# An antibody Fv against a bacterial proteinase inhibitor

The starting design is an antibody Fv that sits across a short helix and the neighbouring loops of its target, the alkaline proteinase inhibitor of Photorhabdus laumondii subsp. laumondii. All structures and outcomes here are predictions from a model, and none has been verified by measurement.

Target sequence: SSLVLPHASELKGVWQLSDKHQQCDVLLTDHPLPEGSIWSLNGDNDCLAYMFGEVPAGWRPTPDGLTITDEQGSGLAFFAHEPDGWFARFADGRELMIKPNKTSKKNE

Starting design: VH: QVQLVESGGGVVRPGRSLRLSCAASGFTFSDYSMNWVRQAPGKGLEWVAYIQKSSSTTYYRDSVKGRFTISRDDSKNTLYLQMNSLRTEDTAVYYCARLRWLGKRRNNSPDDGDVWGLGTTVTVSS VL: DIVMTQSPLSLSVTPGEPASISCRSSQSLVLHKGNNFLDWYLQKPGHSPQLLIYLASNRASGVPDRFSGSGSGTEYTLKISRVEAEDVGVYYCMQRLPFPYTFGQGTKLEIK

In silico complex, binder last:
């Protein structure tokens, strides 16, 4: 099989991030951050802190997925691309999903 | 100076409507999620509604869902609570609140402290 | 909904003595990375609530160091090492993990 590394321009836009209990929109941009190899994101800090345990600063494409990161580029969550969405699964059993927001799939 | 000022409270009969406003100043309103919290006379605090920054995503306590609508107009730095089909149990002081964000502080992060208004009183009585 | 239960509901304290307020949640308030989504508030008579402690143990800006918070999971404690007259009011714990956000019933602190 082959790994697919998407470009940031292919994944940028408004996405809906969710778990069992709540959801929030997050804007994945293609504006680079100073640490290089990561791009900025914007979203509701309260919701993002709930989802990740801290407010993320950035994101990057990763093979067969995307990764949400802190300011230094360390991964907070890896979302694997699956047919029904993109999923991050944690050792404690938590699952997060992210998917493009179909009502807001405009260019950033 | 960071400030929230509520208005629009009053005395109304059950079944009527009121719209509360909350004017924000001293911070970039569009960067923050906002909340309404209420307190019935002699009772504790009760969270009512939440709206995400720059989005339509909202959450409500069950007892007001379908009757109350939280909204915001970022161009006017104003948060709103439309309260329809009011009941006597909705009688309370209503606070507009910018609650501290739940994340680790970043060096250039926006001000993340709590800001509460002084409240506006809604009385629903027959 | 997560139910927050405070005890005691009322305290009467001699100035200079310590005070302790507990708060229990019906579900864990810990999410990944060990954050405890529990805040403490003080509402002084005639005033809006003010944040004292966030994420269980962090003092908000301007809060005296005689206030401290501790706990994890479902059990949390606010301590005041030496109560002063200005500390009178009602103390609330608040969970901020899932919506709806919920408060405890409040603990009224008075001076003897």
């Amino acid at each position: 099989s082959s790994l697919v590394l998407p470009h940031a321009s292919e994944l940028k836009g408004v996405w809906q991030l969710s778990d069992k209990h709540q959801q929030c929109d997050v804007l994945l941009t293609d504006h680079p951050l100073p640490e290089g190899s990561i791009w900025s994101l914007n979203g509701d800090n309260d919701c993002l802190a709930y989802m990740f345990g801290e407010v993320p600063a950035g994101w990057r494409p990763t093979p067969d997925g995307l990764t949400i990161t802190d300011e230094q580029g360390s991964g907070l969550a890896f979302f694997a691309h699956e047919p029904d969405g993109w999923f991050a699964r944690f050792a404690d059993g938590r699952e997060l999903m992210i998917k493009p927001n179909k009502t807001s799939k405009k260019n950033e | 100076q960071v400030q929230l000022v509520e208005s629009g409270g009053g005395v109304v009969r059950p079944g009527r409507s009121l719209r509360l406003s909350c004017a924000a100043s001293g911070f970039t309103f569009s960067d923050y999620s906002m909340n309404w919290v209420r307190q019935a006379p002699g009772k504790g605090l009760e969270w009512v509604a939440y709206i995400q920054k720059s989005s339509s995503t909202t959450y409500y306590r069950d007892s007001v869902k379908g009757r109350f609508t939280i909204s915001r107009d970022d161009s006017k730095n104003t948060l709103y609570l439309q309260m329809n089909s009011l009941r006597t149990e909705d009688t309370a002081v209503y606070y507009c609140a910018r609650l501290r964000w739940l994340g680790k502080r970043r060096n250039n992060s926006p001000d993340d402290g709590d800001v509460w208004g002084l409240g506006t009183t809604v009385t629903v009585s027959s | 909904d997560i139910v927050m239960t405070q005890s005691p509901l009322s305290l009467s304290v001699t100035p200079g003595e310590p005070a302790s307020i507990s708060c229990r949640s019906s579900q864990s308030l810990v999410l990944h990375k060990g954050n405890n989504f529990l805040d403490w508030y003080l509402q002084k008579p005639g005033h809006s609530p003010q944040l004292l402690i966030y994420l269980a143990s962090n003092r908000a800006s301007g809060v005296p160091d005689r206030f401290s918070g501790s706990g994890s999971g479902t059990e949390y404690t606010l301590k005041i090492s030496r109560v002063e007259a200005e500390d009178v009011g009602v103390y609330y714990c608040m969970q901020r993990l899932p919506f709806p956000y919920t408060f405890g019933q409040g603990t009224k602190l008075e001076i003897k």

Residues are numbered sequentially along each chain, without an antibody numbering scheme. Heavy-chain Ser33, Tyr50, Gln52 and Lys53 gather around target Asp44, while CDR-H3 reaches target Asn45, Ala49, Glu54 and Val55. Light-chain Leu31, Phe37 and Leu97 rest against target Tyr50, and light-chain Arg96 forms a salt bridge with target Asp46. Each step mutates the incumbent, the best design so far, and is compared with it.

## The heavy-chain loops around target Asp44

What does heavy-chain Lys53Thr/Trp101Ile do?

Result: The pair ranks higher and becomes the incumbent. In CDR-H2, Thr53 gives up lysine's contacts with target Gly43 and hydrogen-bonds to target Asp44 through its own backbone. In CDR-H3, the smaller Ile101 stays against target Asn45 but leaves target Val55. A salt bridge to target Glu54 also disappears. This step alone cannot assign the credit.

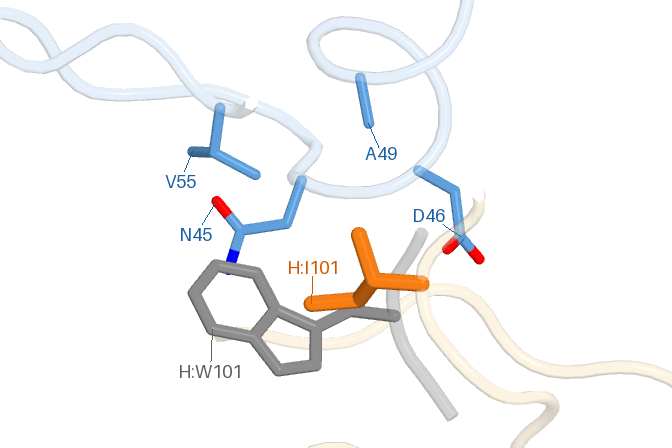
Heavy-chain Trp101Ile, with the old side chain in gray, the new one in orange, and target Asn45, Asp46, Ala49 and Val55 in blue. Only one of the repeated predictions is pictured each time, with dashes for its possible hydrogen bonds; some don't hold up in repeat predictions, and the text doesn't count them.

How does heavy-chain Thr53Lys/Lys104Arg fare?

Result: Predicted binding is reduced. Lys53 hydrogen-bonds to target Asn42 and Gly43 instead of Asp44. In CDR-H3, position 104 loses its backbone hydrogen bond with target Gly53, and the arginine only grazes target Glu54, although neighbouring heavy-chain Arg105 gains a salt bridge there.

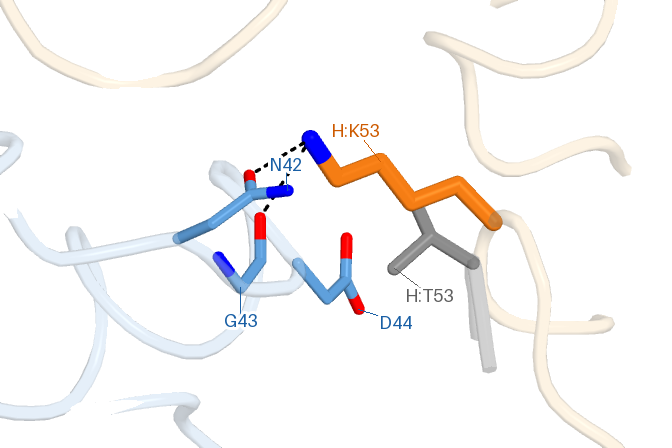
Heavy-chain Thr53Lys beside target Asn42, Gly43 and Asp44.

What follows from heavy-chain Ser33Asn in CDR-H1?

Result: It is expected to hurt. Serine hydrogen-bonds to target Asp44, and asparagine reaches target Asp46 as well. However, the pose shifts, and heavy-chain Gln52 loses its hold on target Gln23 and Cys24. The longer side chain may win its extra bond by displacing its neighbours.

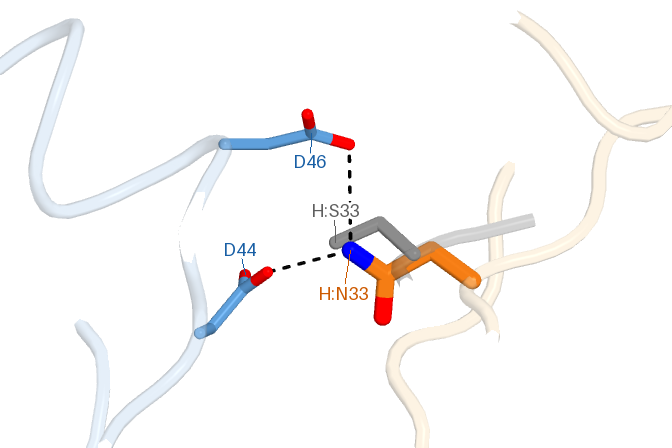
Heavy-chain Ser33Asn with target Asp44 and Asp46.

## CDR-L1 and the heavy-chain loops

What if heavy-chain Gly103Val is paired with light-chain His32Ser?

Result: Predicted binding is essentially unchanged, and the incumbent stays. Valine adds packing against target Ala49 and Glu54 where glycine made little contact. Serine remains against target Arg94 but lacks histidine's hydrogen bond to the backbone of target Tyr50. The effects may cancel, or both may be small.

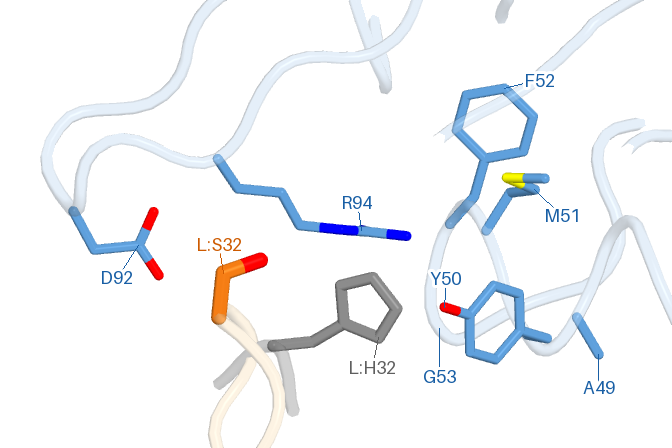
Light-chain His32Ser near target Tyr50, Phe52 and Arg94.

How does heavy-chain Ser33His compare?

Result: It ranks far lower. Serine's hydrogen bond to target Asp44 has no counterpart to inspect, because the model cannot place this variant reliably. A plausible inference is that an imidazole ring is too bulky for the space beside that aspartate.

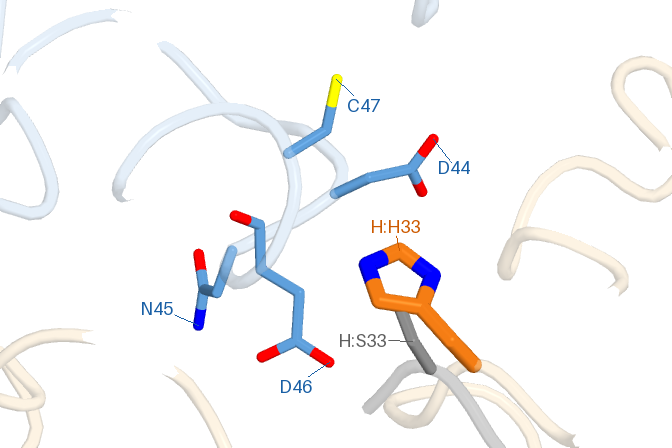
Heavy-chain Ser33His with target Asp44, Asn45, Asp46 and Cys47.

What comes of heavy-chain Lys104Tyr with light-chain His32Thr?

Result: Predicted binding is probably reduced. Heavy-chain Tyr104 loses the backbone hydrogen bond with target Gly53 and only brushes target Val55. Light-chain Thr32 exchanges the bond to target Tyr50 for one to target Arg94 and lies against target Phe90. Neither mutation can be blamed separately.

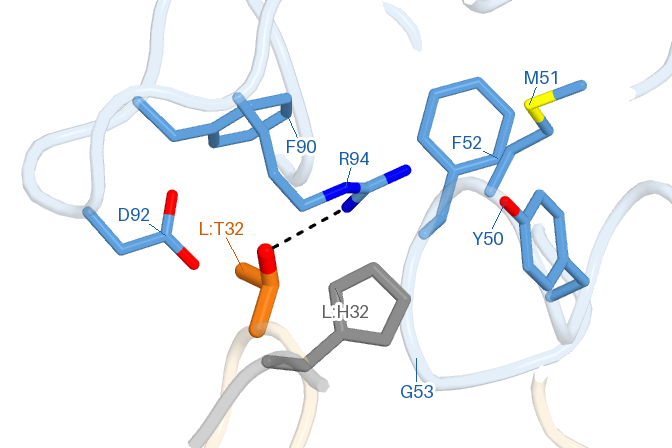
Light-chain His32Thr among target Tyr50, Phe90, Asp92 and Arg94.

What is the effect of heavy-chain Ser56Arg/Tyr59Leu in CDR-H2?

Result: The pair is expected to hurt. Arg56 forms a salt bridge with target Asp25, which serine scarcely reached. Leu59 loses tyrosine's hydrogen bond to the backbone of target Gln23 and most of its packing against target Gln22. The new charge pair is not enough to make the combination favorable.

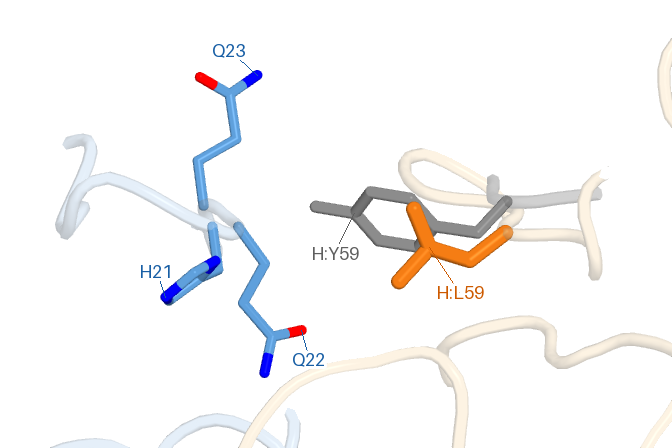
Heavy-chain Tyr59Leu beside target His21, Gln22 and Gln23.

What happens with heavy-chain Ile101Pro and light-chain His32Ser?

Result: The variant ranks about level, and the incumbent stays. Proline leaves target Asn45 for a faint contact with target Asp46, while serine lets go of target Tyr50 and Arg94. The pose shifts and heavy-chain Arg105 takes over the packing against target Asn45, which may compensate.

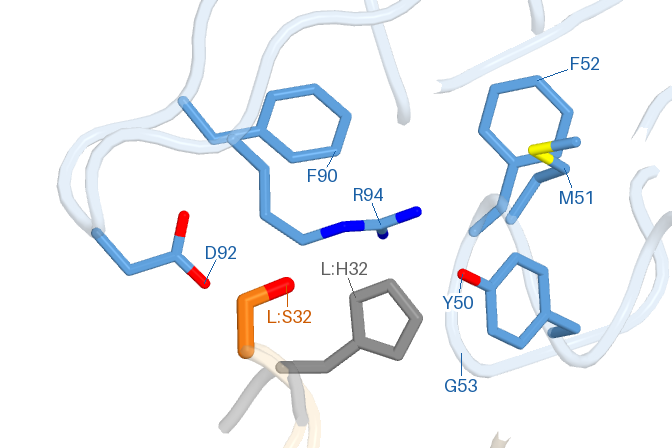
Light-chain His32Ser with target Tyr50, Phe90, Asp92 and Arg94.

## CDR-H2, CDR-H1 and the light-chain loops

What does heavy-chain Tyr59Gln do by itself?

Result: Predicted binding is about unchanged, and the mutation is not kept. Tyrosine's contacts with target Gln22 and Gln23 vanish, and glutamine finds no lasting partner. New backbone hydrogen bonds from CDR-H1 to target Asp44 and Asn45 may make up the difference. Losing the tyrosine's contacts therefore cannot by itself explain the Ser56Arg/Tyr59Leu outcome.

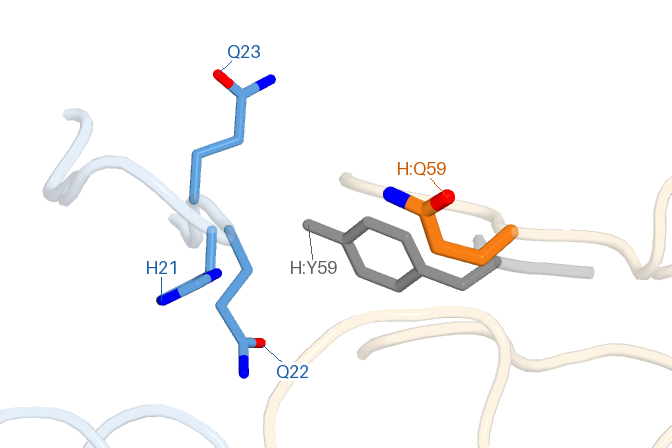
Heavy-chain Tyr59Gln near target His21, Gln22 and Gln23.

How does light-chain Val30Leu fare?

Result: It ranks about the same and is set aside. Neither side chain at this CDR-L1 position makes a consistent contact with the target, so a neutral outcome is reasonable for a conservative hydrophobic swap, even though some contacts rearrange elsewhere.

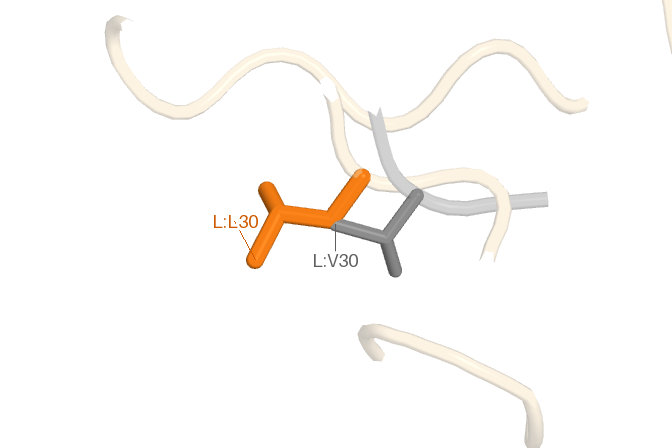
Light-chain Val30Leu, with no target residue near enough to be drawn.

What about heavy-chain Ser33His/Tyr59Thr?

Result: Predicted binding is greatly reduced. The original residues hydrogen-bond to target Asp44 and Gln23, respectively, but the variant has no trustworthy placement from which to read new contacts. Ser33His alone also ranks far lower, so it could account for the drop without any contribution from Thr59.

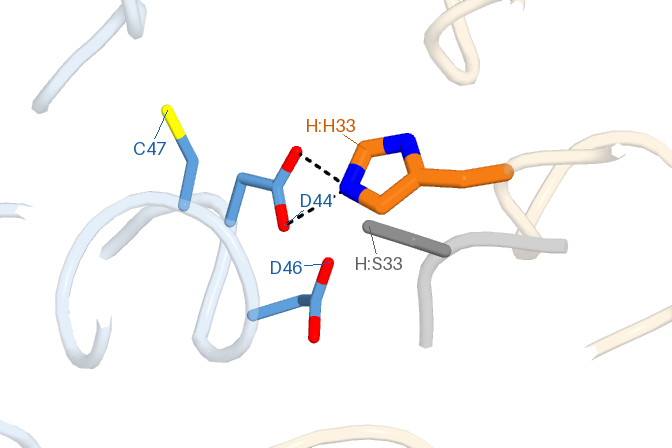
Heavy-chain Ser33His beside target Asp44, Asp46 and Cys47.

What does heavy-chain Thr53Lys do alone?

Result: Predicted binding is roughly unchanged, so Thr53 stays. Lysine retains the backbone hydrogen bond to target Asp44 and adds bonds to target Asn42 and Gly43. This variant differs from the start only by heavy-chain Trp101Ile, which points to that mutation as the source of the first step's gain. It likewise implicates Lys104Arg in the decline of heavy-chain Thr53Lys/Lys104Arg.

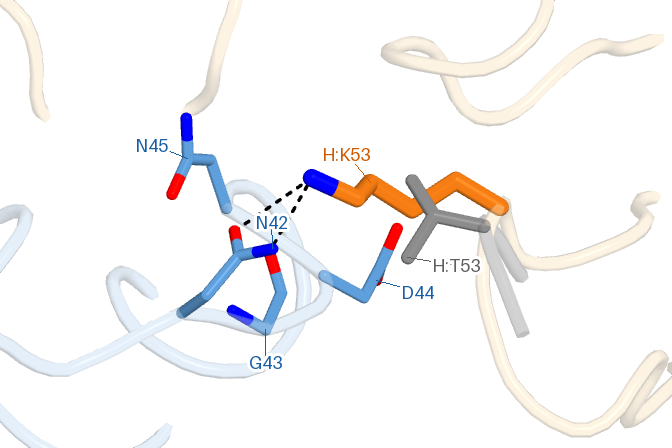
Heavy-chain Thr53Lys with target Asn42, Gly43, Asp44 and Asn45.

How does light-chain Leu31Asn compare?

Result: It ranks alongside the incumbent and is not adopted. Leucine lies against target Tyr50 and Arg94, whereas Asn31 hydrogen-bonds to the backbone of the former and, through its own backbone, to the latter. This patch seems to accept either nonpolar packing or polar bonding.

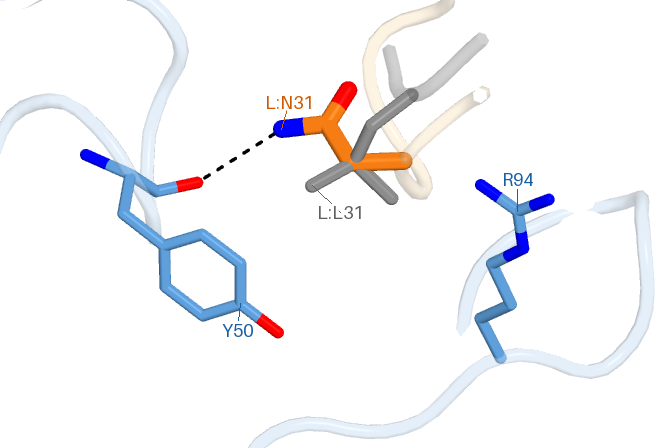
Light-chain Leu31Asn next to target Tyr50 and Arg94.

What if heavy-chain Ile101Pro accompanies light-chain Phe99His?

Result: Predicted binding is much the same, and neither mutation is kept. Proline again trades target Asn45 for a slight touch on target Asp46. In CDR-L3, histidine preserves phenylalanine's packing against target Gln22, extends it to target His21 and hydrogen-bonds to both backbones. The pose shifts, and losing the bond from heavy-chain Gln52 to target Gln23 may offset these additions.

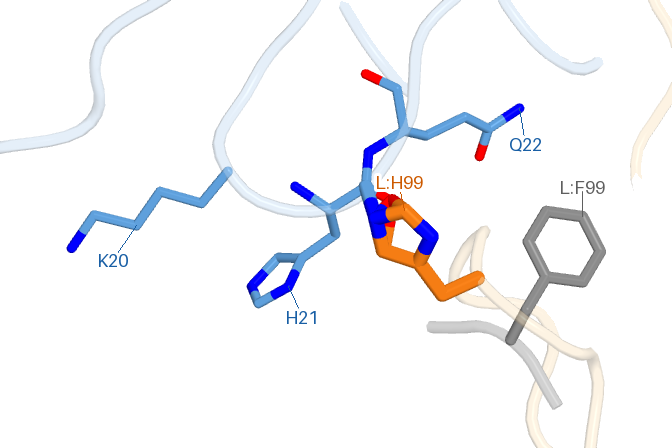
Light-chain Phe99His with target Lys20, His21 and Gln22.

What comes of heavy-chain Thr53Tyr/Tyr59Asn?

Result: The pair ranks far lower. It replaces residues that contact target Asp44 on one side and target Gln22 and Gln23 on the other, and no dependable pose emerges to explain the drop. Since position 59 tolerates glutamine and position 53 tolerates flexible lysine, the rigid ring at 53 is a suspect, though it is not tested alone.

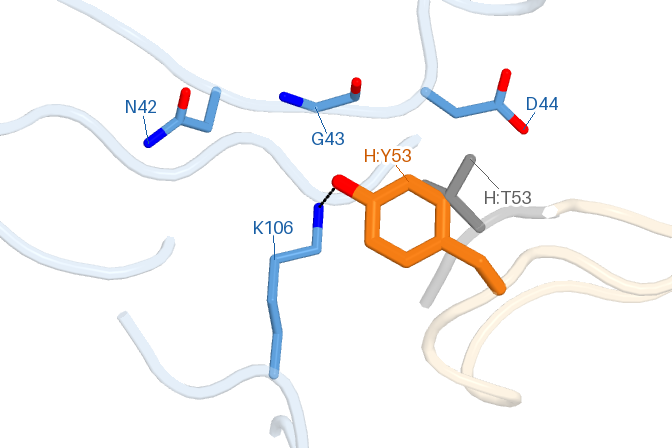
Heavy-chain Thr53Tyr near target Asn42, Gly43, Asp44 and Lys106.

## The target helix and its flanking loops

What is the effect of heavy-chain Leu102Tyr in CDR-H3?

Result: Predicted binding is improved, and this variant becomes the incumbent. Leucine rested against target Tyr50, whereas tyrosine only skims target Ala49. Light-chain His32 gains a hydrogen bond to the backbone of target Met51, so the benefit may be indirect. The tyrosine's own contacts do not explain it.

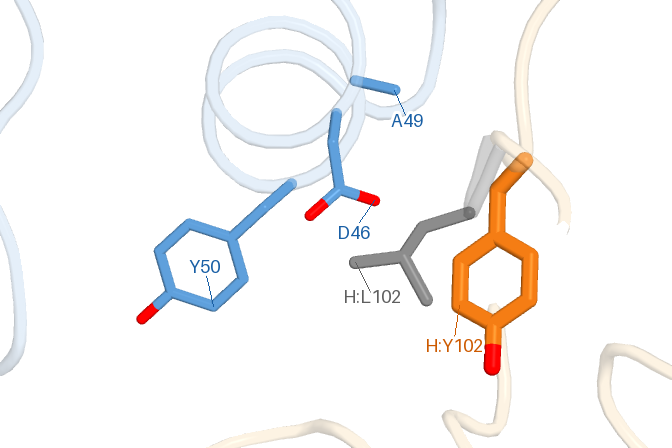
Heavy-chain Leu102Tyr beside target Asp46, Ala49 and Tyr50.

How does light-chain Asn35His/Phe37Gln fare in CDR-L1?

Result: It is expected to help slightly, and both mutations join the incumbent. His35 settles against target Gly53, which asparagine hardly reached, while Gln37 gives up phenylalanine's contact with target Tyr50. Glycine leaves its backbone accessible, which may suit a flat ring, but the two mutations' contributions cannot be separated.

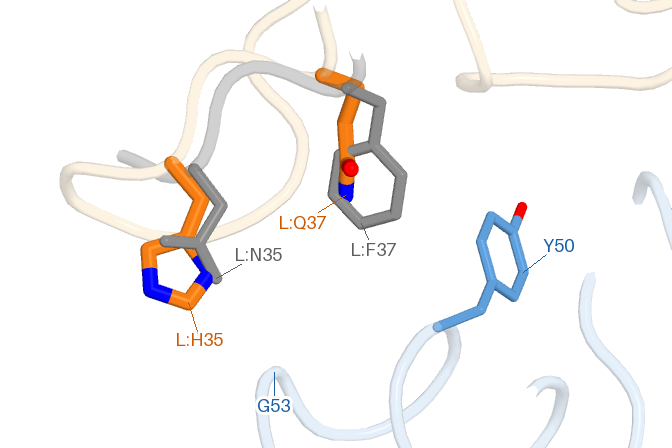
Light-chain Asn35His/Phe37Gln with target Tyr50 and Gly53.

What does heavy-chain Ser33Gln/Ser56Asn do?

Result: Predicted binding is sharply reduced. Gln33 bonds to and presses against target Asp46, abandoning serine's partner, target Asp44. Asn56 loses a marginal contact with target Asp25. The other substitutions at position 33 make glutamine's size the likelier cause, although this pair does not isolate it.

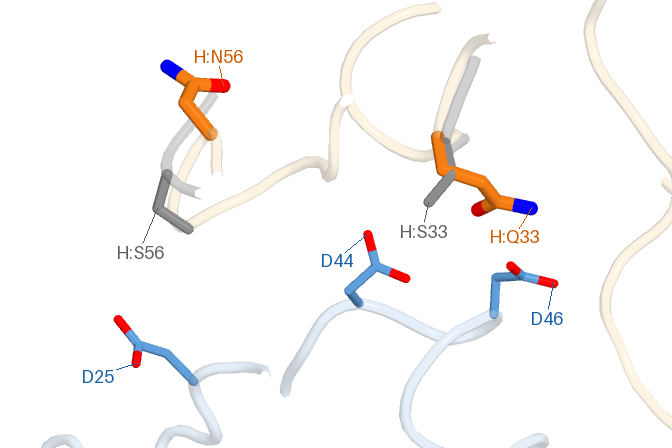
Heavy-chain Ser33Gln/Ser56Asn with target Asp25, Asp44 and Asp46.

What happens with heavy-chain Thr53His and light-chain Leu97Met?

Result: The combination ranks far lower. Histidine gains hydrogen bonds along the backbone of target Gly43, Asp44 and Asn45 but loses threonine's side-chain bond to the Asp44 carboxylate. Methionine loses leucine's faint contact with target Tyr50. Heavy-chain Gln52 and Tyr59 also shed contacts with target residues 22 to 24, suggesting that CDR-H2 fits less well overall, though either mutation could be responsible.

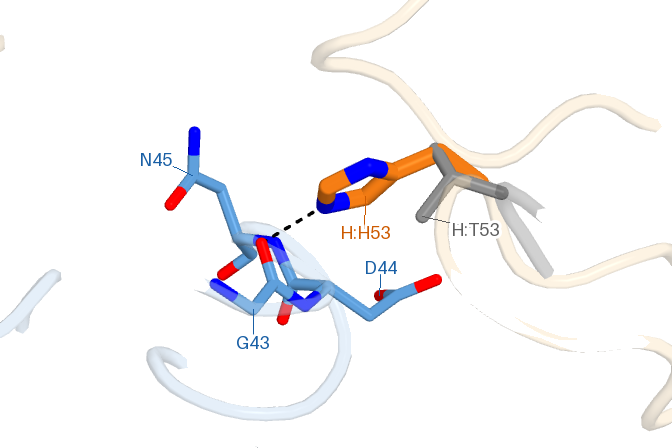
Heavy-chain Thr53His beside target Gly43, Asp44 and Asn45.

## The whole interface

The best design carries heavy-chain Lys53Thr/Trp101Ile/Leu102Tyr and light-chain Asn35His/Phe37Gln. It ranks far higher than the start, and its interface is predicted with moderate confidence.

Final design: VH: QVQLVESGGGVVRPGRSLRLSCAASGFTFSDYSMNWVRQAPGKGLEWVAYIQTSSSTTYYRDSVKGRFTISRDDSKNTLYLQMNSLRTEDTAVYYCARLRIYGKRRNNSPDDGDVWGLGTTVTVSS VL: DIVMTQSPLSLSVTPGEPASISCRSSQSLVLHKGHNQLDWYLQKPGHSPQLLIYLASNRASGVPDRFSGSGSGTEYTLKISRVEAEDVGVYYCMQRLPFPYTFGQGTKLEIK

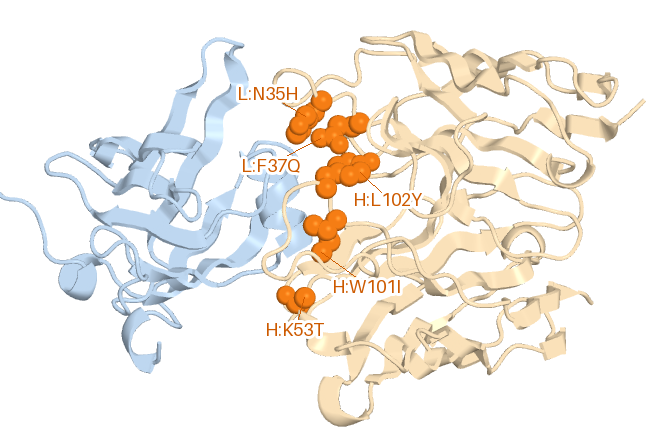
The final complex, with the target in pale blue, the binder in pale orange and the side chains that differ from the start as orange spheres.

The predictions favor a close polar fit around target Asp44 and Asp46. Heavy-chain Ser33 and Thr53 hydrogen-bond to the first, while heavy-chain Tyr50 and positively charged light-chain Arg96 engage the second. Heavy-chain position 33 is best kept small, and position 53 accepts threonine or lysine. In CDR-H3, isoleucine is preferred to tryptophan at 101, and tyrosine to leucine at 102.

On one flank, heavy-chain Gln52 and Tyr59 and light-chain Pro98 and Phe99 cover target residues 21 to 24 with packing and hydrogen bonds to the backbone. On the other, light-chain Leu31, His32 and His35 meet the end of the target helix. These flanks appear more forgiving, with polar replacements tolerated at heavy-chain 59 and light-chain 31.

The predictions argue most clearly against enlarging heavy-chain Ser33. On the weaker evidence of paired mutations, they also disfavor rings at heavy-chain 53 and replacing heavy-chain Lys104. They give little reason to pursue an extra hydrogen bond or salt bridge at the expense of the surrounding fit.